The most distinctive residue of this site is an arginine on a helix of the target, with a glutamate and a phenylalanine close by on the same helix. The target is chorismate lyase from a gammaproteobacterium, an enzyme that releases 4-hydroxybenzoate from chorismate. The binder is a helical miniprotein of 70 residues. Every structure here is a computed model, and candidates are ranked by predicted interface quality, not by measured affinity.

Target sequence: MIKNNVKILRKLTEKRKLDRSCSSVEESLPPFLRAVLLADGTVTSLISAFMGEEIDVLTVEQSFIKMPEELSFLELEKDANAFVRKVNLIGRTTNKQYAYAESLLNPAFIEEDLFRALTNEGVGMGAVLRNKAQGSYREIINIDDTSTKIAERTYAVYLNGRPCILITEAFTIDNF

Starting binder sequence: MSAELYAKYQKLTPEEKAEFKKKKREFDRKVREFYEKEGIDPGDEDAFFESQKEFDKVMSEFIEKVLKRR

The predicted pose of the binder on its target:
């Protein structure tokens, strides 16, 4: 949930961004998952291509929320409007859960048309950013791959030089 | 907040930023009071983006006044 993203970000705001190298991920992870954790492309497309099945983006929950506390990285004050989006990435044929993703968006820094596209149900945010937000970029903030069950990464999306979105993706290791 | 307004805000002194934030809090309070009075769902996307257009207008005028004082 938001609490998890906020907690992770607070621990990492004093740390510098990760270098995208193989040393940033646990060597014992499945090789493809190691590549996914470092990818700067659309994760659903990568998983689909490698695993050989379509990936469905299934919405668990999404809504505007009132920020329970300040998150300065996203310029969100306590009580500010933010948007939470929670999705599962499910293999259409196998019904395997490849990932669970939780996103925190600052809608005040996102153009209305882009925001509506990013929050459209059934659509992966990565594809939307590629198609509608030319010049956006991603920064991997943290990778937590010490668990035997879940490998997790957190990244920020920058729009017009402002960090507007925090995304945490939890990958189910056994399904890779 | 538009990227243009944000860029101007970033160039403000700490005192000017404090004034900006105070004005922003006042605007946000008025919007919440209006939503309560009119029965508008605070999760309504149309309402949110309409308020953002007004926010940009009001705060752009304010920041120009602040810059003019220099």
């Amino acid at each position: 949930m938001i609490k998890n993203n906020v907690k992770i970000l607070r621990k990492l705001t004093e740390k510098r961004k990760l270098d995208r190298s193989c040393s940033s991920v646990e060597e014992s992870l499945p090789p493809f998952l190691r590549a996914v954790l470092l990818a700067d492309g659309t994760v659903t497309s990568l998983i689909s291509a490698f695993m050989g099945e379509e990936i469905d983006v299934l919405t668990v929950e999404q809504s505007f929320i009132k920020m329970p506390e300040e998150l300065s990285f996203l310029e969100l004050e306590k009580d500010a409007n933010a948007f939470v989006r929670k999705v599962n990435l499910i293999g259409r044929t196998t019904n395997k859960q490849y990932a669970y993703a939780e996103s925190l968006l600052n809608p005040a820094f996102i153009e209305e048309d882009l925001f509506r596209a990013l929050t459209n149900e059934g659509v992966g945010m990565g594809a939307v950013l590629r198609n509608k937000a030319q010049g956006s970029y991603r920064e991997i903030i943290n990778i937590d791959d010490t668990s035997t069950k879940i490998a997790e990464r957190t990244y920020a999306v920058y729009l017009n030089g402002r960090p507007c979105i925090l995304i945490t993706e939890a990958f189910t290791i056994d399904n890779f | 907040m538009s990227a243009e307004l944000y860029a101007k805000y970033q160039k403000l002194t700490p005192e000017e930023k404090a004034e900006f934030k105070k004005k922003k809090r006042e605007f946000d309070r008025k919007v919440r009071e209006f939503y309560e009075k009119e029965g508008i769902d605070p999760g309504d996307e149309d309402a949110f983006f309409e308020s953002q257009k007004e926010f940009d207008k009001v705060m752009s005028e304010f920041i120009e006044k602040v810059l003019k004082r220099r």

The arginine is Arg116, and its neighbours are Glu112 and Phe115. In the starting model, Glu45 and Asp46 on the binder's third helix both form salt bridges with it, while the binder's Phe48 and Phe49 cover nearby nonpolar surface. At the other edge, the binder's Met1 and Tyr6 lie against the target's Phe109 and Arg162.

The first candidate combines p.Ser2Asp and p.Phe49Tyr. Ser2, in the N-terminal loop, makes only slight contact with the target's Arg162; Phe49, on helix 3, lies against Glu112 and Phe115. p.Ser2Asp with p.Phe49Tyr: predicted to be a worse binder. The model no longer places the binder reliably, so no new contacts can be read. Tyrosine's added polar group may suit the spot beside Phe115 less well than plain phenylalanine. The starting design remains the best design so far.

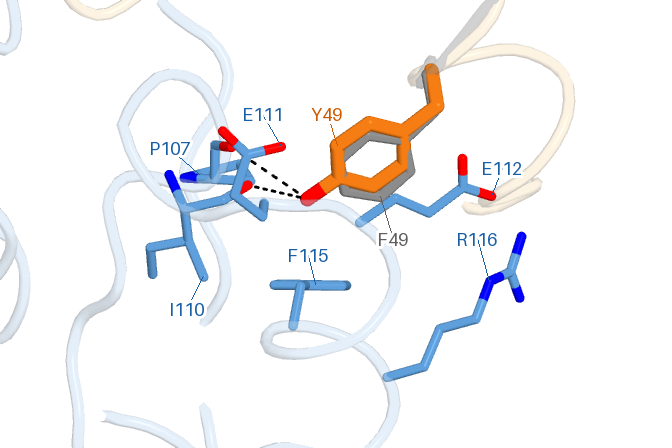
Binder substitution p.Phe49Tyr, with the old side chain in gray, the new one in orange, and target residues including Glu112, Phe115 and Arg116 in blue. Throughout, dashed lines are the polar contacts of just the one model drawn; the description keeps to bonds found in a majority of the models.

The next candidate carries p.Met1Ile, p.Lys21Phe and p.Glu45Lys. Met1 pairs backbone to backbone with the target's Ala108, rests on Phe109 and hydrogen-bonds through its backbone to Arg162. Lys21, on helix 2, only grazes Glu77; Glu45 touches Phe64 and Phe115 and forms a salt bridge with Arg116. One would expect this variant, compared with the best design so far, to bind the target much more weakly. Its pose is too uncertain to show replacement contacts. Lysine at 45 brings a positive charge towards Arg116, a likely source of repulsion, though the three substitutions cannot be separated. The starting design stands.

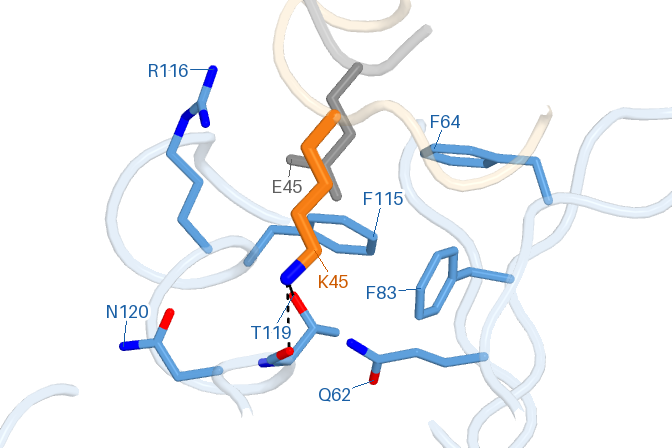
Binder substitution p.Glu45Lys beside the target's Phe64, Phe115 and Arg116.

p.Glu45Lys returns with p.Lys24Tyr and p.Phe49Leu. Lys24, on helix 2, lightly touches the target's Glu77; Glu45 and Phe49 have the contacts already described. On the matter of p.Lys24Tyr, p.Glu45Lys and p.Phe49Leu, predicted binding suffers badly. Again the model settles on no reliable placement. The same clash of positive charges at Arg116 is a plausible contributor, and leucine also removes an aromatic ring beside Phe115. The starting design is still the one to beat.

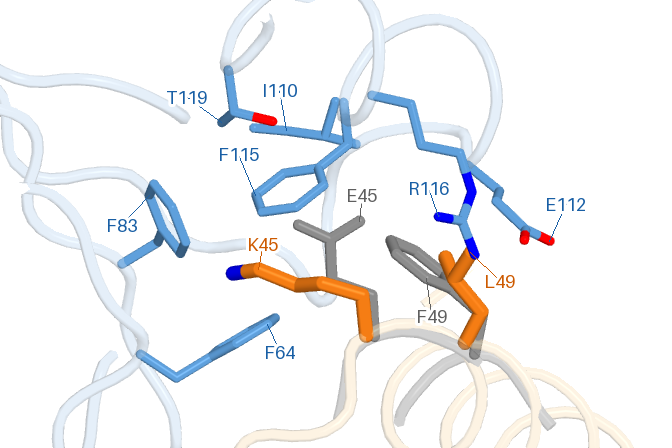
Binder substitutions p.Glu45Lys and p.Phe49Leu, laid onto the earlier design's pose, near the target's Phe64, Glu112, Phe115 and Arg116.

Now p.Met1Phe is paired with p.Arg25Lys. Met1 holds its place against Ala108, Phe109 and Arg162, and Arg25, on helix 2, just reaches Glu77. If we introduce both, what we will see is tighter predicted binding. Phe1 keeps both backbone hydrogen bonds and the contact with Phe109, and adds packing on Ala108; Lys25 has no lasting contact. The larger aromatic side chain probably covers more nonpolar surface, although p.Arg25Lys is not tested apart from it. This candidate becomes the best design so far.

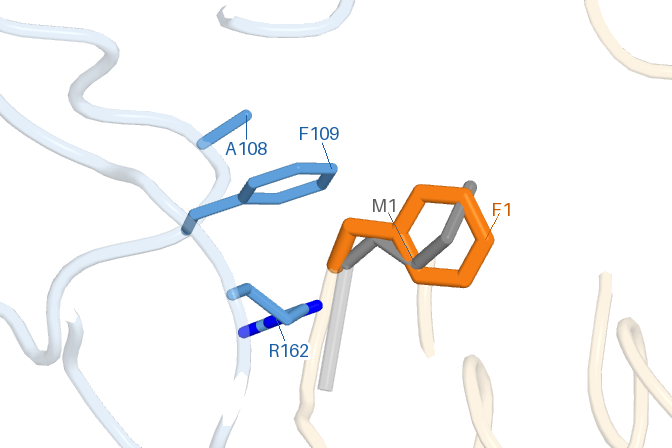
Binder substitution p.Met1Phe against the target's Ala108, Phe109 and Arg162.

From that design, p.Phe1Met, p.Asp46Lys and p.Lys53Arg are made together. Phe1 has the contacts just given; Asp46 forms a salt bridge with the target's Arg116 despite lying near the like-charged Glu112; Lys53, further along helix 3, barely meets Glu112. With these three in place, predicted binding falls sharply. No dependable interface remains to inspect. Reversing the charge at 46 swaps an attraction to Arg116 for a probable repulsion. The Phe1 design is kept.

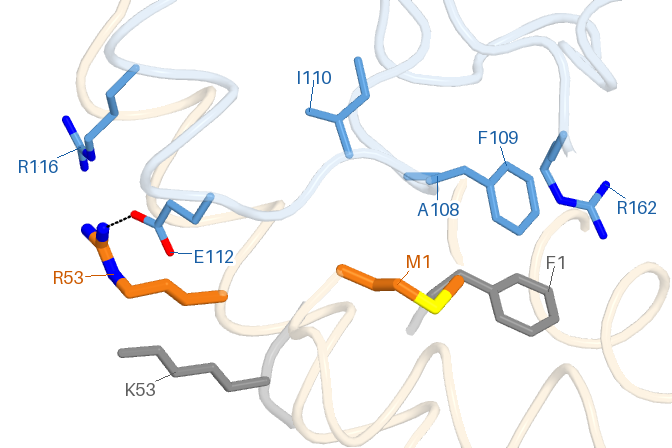
Binder substitutions p.Phe1Met and p.Lys53Arg near the target's Ala108, Phe109, Glu112 and Arg162.

The following candidate joins p.Phe1Ala, p.Tyr6His and p.Phe49Arg. Tyr6, on helix 1, hydrogen-bonds to the target's Glu75 and lies against Phe109 and Arg162; Phe1 and Phe49 cover the nonpolar patches around Ala108 and Phe115. p.Phe1Ala, p.Tyr6His and p.Phe49Arg: predicted to be a far worse binder. The modelled pose is not trustworthy. All three substitutions remove aromatic bulk or nonpolar character from the contact surface, which may explain the loss jointly. The Phe1 design stays in front.

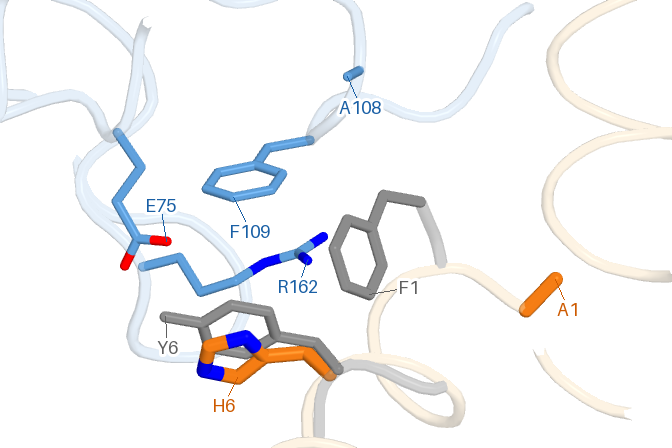
Binder substitutions p.Tyr6His and p.Phe1Ala, laid onto the earlier design's pose, near the target's Glu75, Ala108, Phe109 and Arg162.

Next come p.Gly43Gln, p.Glu45Val and p.Leu67Glu. Gly43, in the loop before helix 3, brushes the target's Phe64; Glu45 touches Phe64 and Phe115 and pairs with Arg116; Leu67 has no steady contact. One would expect this variant, compared with the best design so far, to bind the target more tightly. The Gln43 side chain rests on Ser63 and Phe64 and hydrogen-bonds to the backbone of Phe64. Val45 gives up the salt bridge but still covers Phe64, Phe115 and Arg116. Elsewhere, Lys25 now meets Glu77, and Arg32 bonds to the backbone of Asp79. A nonpolar residue probably suits the two phenylalanines, but the gain belongs to the set. This is the new best design so far.

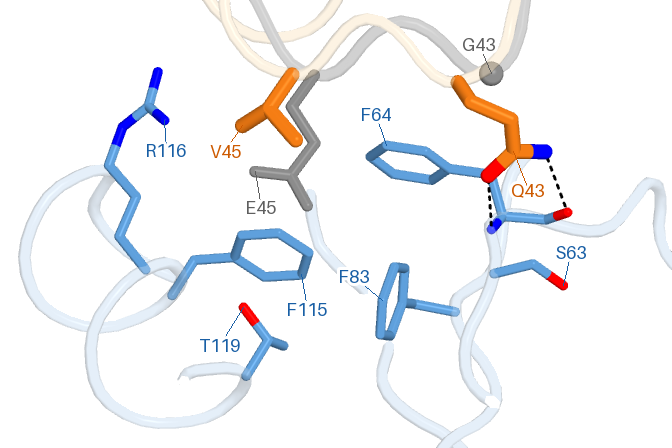
Binder substitutions p.Glu45Val and p.Gly43Gln near the target's Ser63, Phe64, Phe115 and Arg116.

The pair p.Asp46Glu and p.Phe49Glu follows. Asp46 pairs with the target's Arg116 close to Glu112, while Phe49 lies against Glu111, Glu112 and Phe115. On the matter of this pair, predicted binding suffers greatly. The model gives no reliable pose. Glutamate at 49 places a negative charge among the target's own acids, so repulsion is likely. The Gln43 and Val45 design is retained.

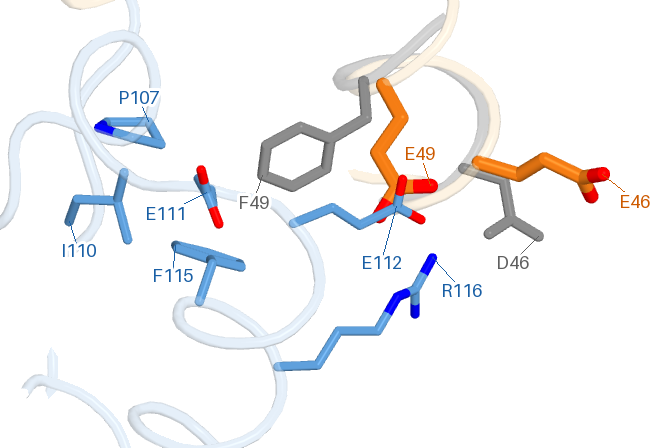
Binder substitutions p.Phe49Glu and p.Asp46Glu, laid onto the earlier design's pose, near the target's Glu111, Glu112, Phe115 and Arg116.

p.Phe34Arg, p.Glu54Ile and p.Ser60Asp change one residue on helix 2 and two on helix 3, none of which steadily touches the target. If we introduce them, what we will see is tighter predicted binding. The new residues make no steady contacts either, and Lys25 loses its hold on Glu77. The contacts therefore do not explain the gain; an effect within the binder itself is possible. The candidate is carried forward.

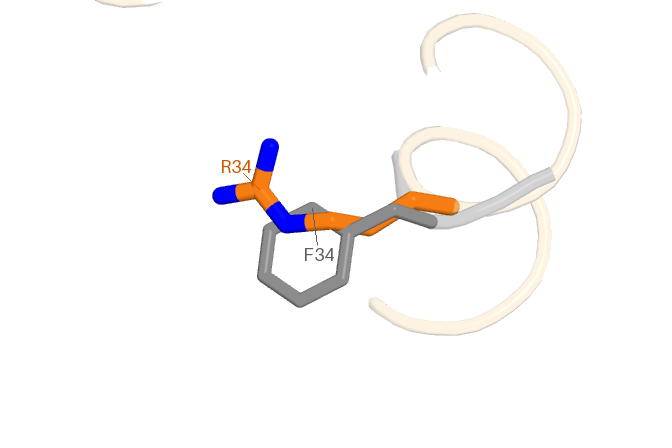
Binder substitution p.Phe34Arg, with no target residue close enough to be drawn.

Three contact residues change in p.Phe1Met, p.Tyr6Phe and p.Arg32Lys. Phe1 and Tyr6 keep their earlier contacts; Arg32, on helix 2, lies on the target's Lys66 and hydrogen-bonds to Asn81 and the backbone of Asp79. With all three in place, predicted binding falls. Met1 retains its backbone bonds but not the packing on Ala108, Phe6 loses the hydrogen bond to Glu75, and Lys32 has no steady contact. Fewer polar and nonpolar contacts together may account for the drop. The best design so far is unchanged.

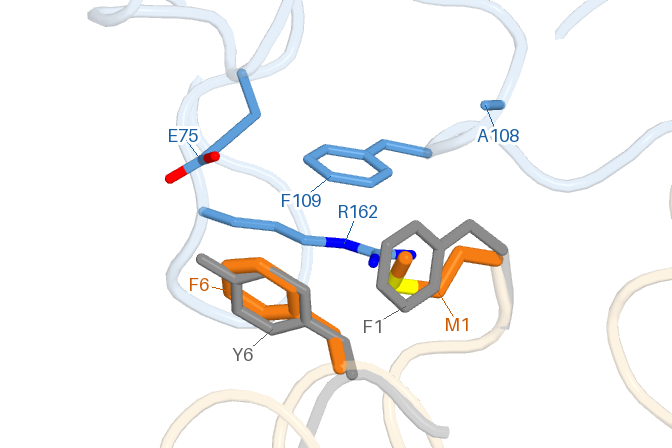
Binder substitutions p.Phe1Met and p.Tyr6Phe near the target's Glu75, Ala108, Phe109 and Arg162.

The next set is p.Phe1Tyr, p.Phe49Tyr and p.Gln52Leu. Phe1 and Phe49 sit on their usual patches, and Gln52, on helix 3, rests on the target's Ala108. p.Phe1Tyr, p.Phe49Tyr and p.Gln52Leu: predicted to be a far worse binder. Tyr1 loses the backbone bond to Arg162. Tyr49 keeps its packing and gains hydrogen bonds to the backbones of Pro107 and Ile110, Leu52 still covers Ala108, and Lys21 pairs with Glu77. These contacts do not explain so large a fall. The earlier design holds its place.

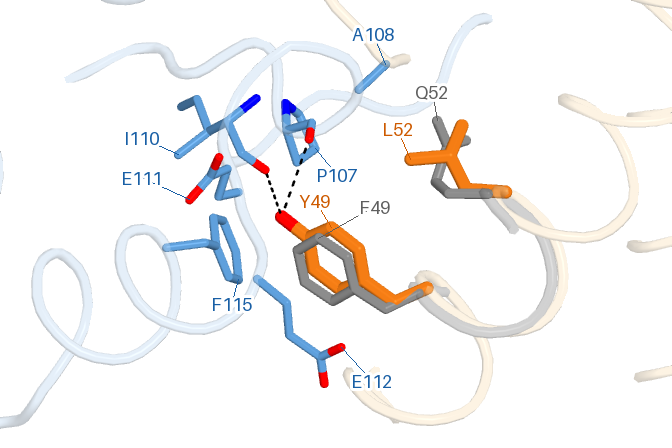
Binder substitutions p.Phe49Tyr and p.Gln52Leu near the target's Pro107, Ala108, Ile110 and Phe115.

A smaller set follows, p.Phe1Met with p.Lys21Met. Phe1 covers Ala108 and Phe109, and Lys21 only skims the target's Glu77. One would expect this variant, compared with the best design so far, to bind the target more weakly. Met1 again drops the packing on Ala108; Met21 lies against Glu77, and Arg32 loses contact with Lys66. Methionine cannot answer Glu77's charge, and at position 1 it offers no aromatic ring. The design is not adopted.

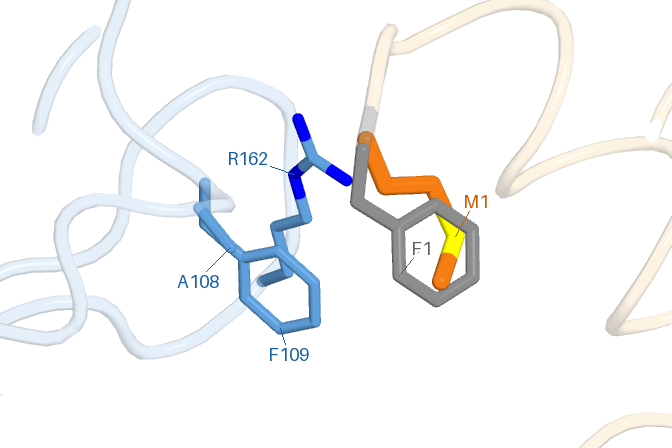
Binder substitution p.Phe1Met against the target's Ala108, Phe109 and Arg162.

p.Ala3Tyr, p.Lys21Met and p.Gln43Lys are then combined. Ala3, on helix 1, sits on the target's Asn160; Lys21 is near Glu77; Gln43 touches Ser63 and Phe64 and bonds to the latter's backbone. On the matter of these three, predicted binding suffers severely. The interface is not confidently modelled. Tyrosine is much larger than alanine and may crowd Asn160. The best design so far stays put.

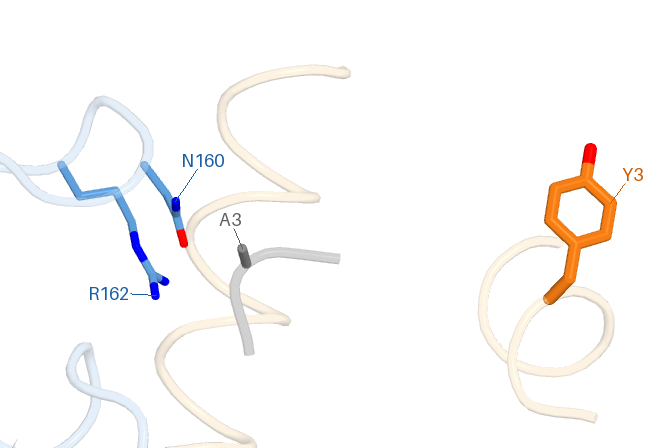
Binder substitution p.Ala3Tyr, laid onto the earlier design's pose, near the target's Asn160 and Arg162.

Another candidate has p.Phe1Tyr, p.Lys21Tyr and p.Phe49Leu, at positions facing Ala108 and Phe109, Glu77, and Phe115 respectively. If we introduce them, what we will see is much looser predicted binding. No firm pose emerges. The loss of aromatic rings at 49 and of positive charge at 21 may both matter, but neither is isolated. The previous best is kept.

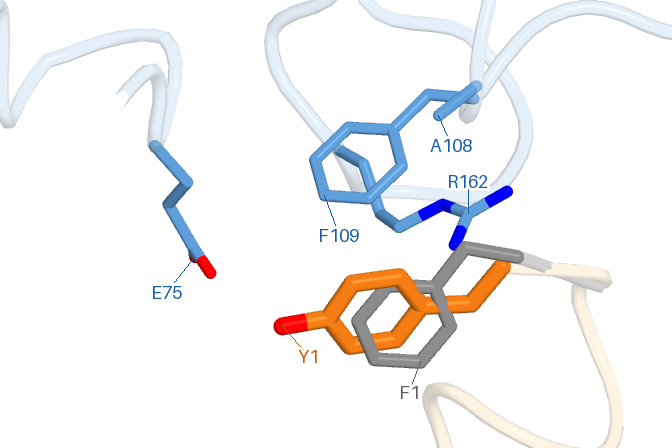
Binder substitution p.Phe1Tyr, laid onto the earlier design's pose, near the target's Glu75, Ala108, Phe109 and Arg162.

p.Asp28Asn, p.Arg32Gln and p.Pro42Val come next. Asp28 has no steady contact; Arg32 reaches Lys66, Asp79 and Asn81 of the target; Pro42, in the loop, grazes Phe64. With these in place, predicted binding rises. Asn28 remains free of contact, Gln32 only skims Lys66, and Val42 touches Phe64 as lightly as proline did. Removing a positive charge beside Lys66 may help, though the visible contacts shrink and do not account for the gain. This becomes the best design so far.

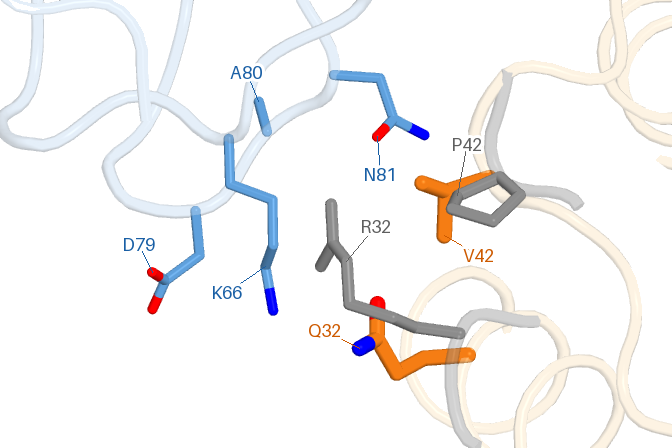
Binder substitutions p.Arg32Gln and p.Pro42Val near the target's Lys66, Asp79 and Asn81.

p.Asp46Glu appears again, now with p.Phe48Glu. Asp46 pairs with Arg116, and Phe48, on helix 3, lies against the target's Phe64 and Pro107. p.Asp46Glu with p.Phe48Glu: predicted to be a far worse binder. The model offers no dependable contacts. A charged glutamate is a poor match for the nonpolar surface that Phe48 covers. The best design so far is not replaced.

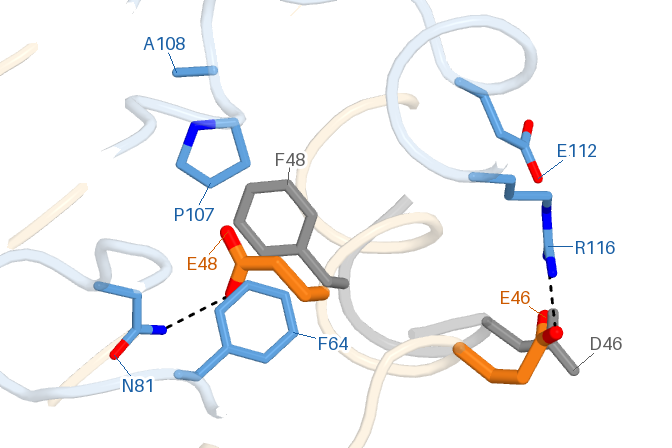
Binder substitutions p.Phe48Glu and p.Asp46Glu near the target's Phe64, Pro107, Glu112 and Arg116.

The overall best is therefore the design that gained p.Asp28Asn, p.Arg32Gln and p.Pro42Val. It is predicted to be far better than the start, with a confidently modelled interface.

Final binder sequence: FSAELYAKYQKLTPEEKAEFKKKKKEFNRKVQERYEKEGIDVQDVDAFFESQKIFDKVMDEFIEKVEKRR

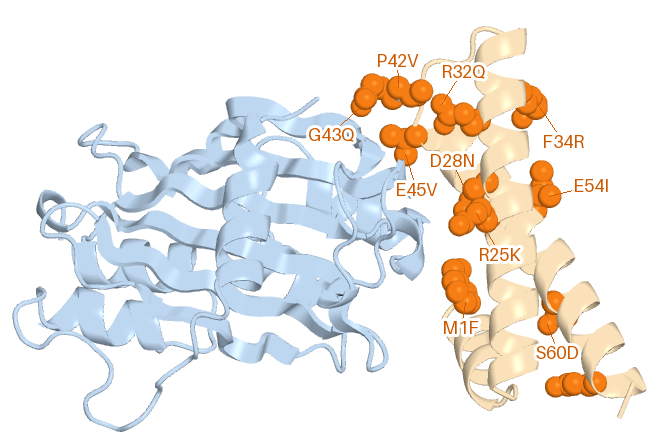
The whole final complex, with the target in pale blue, the binder in pale orange, and the side chains that differ from the start as orange spheres.

For this target, the predictions favor a nonpolar, largely aromatic surface with a few well-placed polar groups. Position 1 carries the edge at Ala108 and Phe109, where phenylalanine does best; methionine, alanine, isoleucine and tyrosine appear only in weaker sets. Position 6 favors tyrosine, which combines an aromatic ring with a hydrogen bond to Glu75. On helix 3, phenylalanine is favored at 48 and 49, against Phe64, Pro107 and Phe115; every set that replaces either one is predicted to lose, whether the newcomer is charged, leucine or tyrosine. Aspartate at 46 is favored opposite Arg116, and neither lysine nor the longer glutamate appears in a successful set. Valine at 45 and glutamine at 43 arrive together in a gain, so their shares are unknown, while lysine at either position belongs only to failures. Small alanine at 3 and glutamine at 52 are best left alone on present evidence. What to avoid is positive charge facing Arg116, negative charge beside Glu111 and Glu112, and charge set against the phenylalanines. These lessons remain provisional, since substitutions were always made in company and some gains came from residues that scarcely touch the target.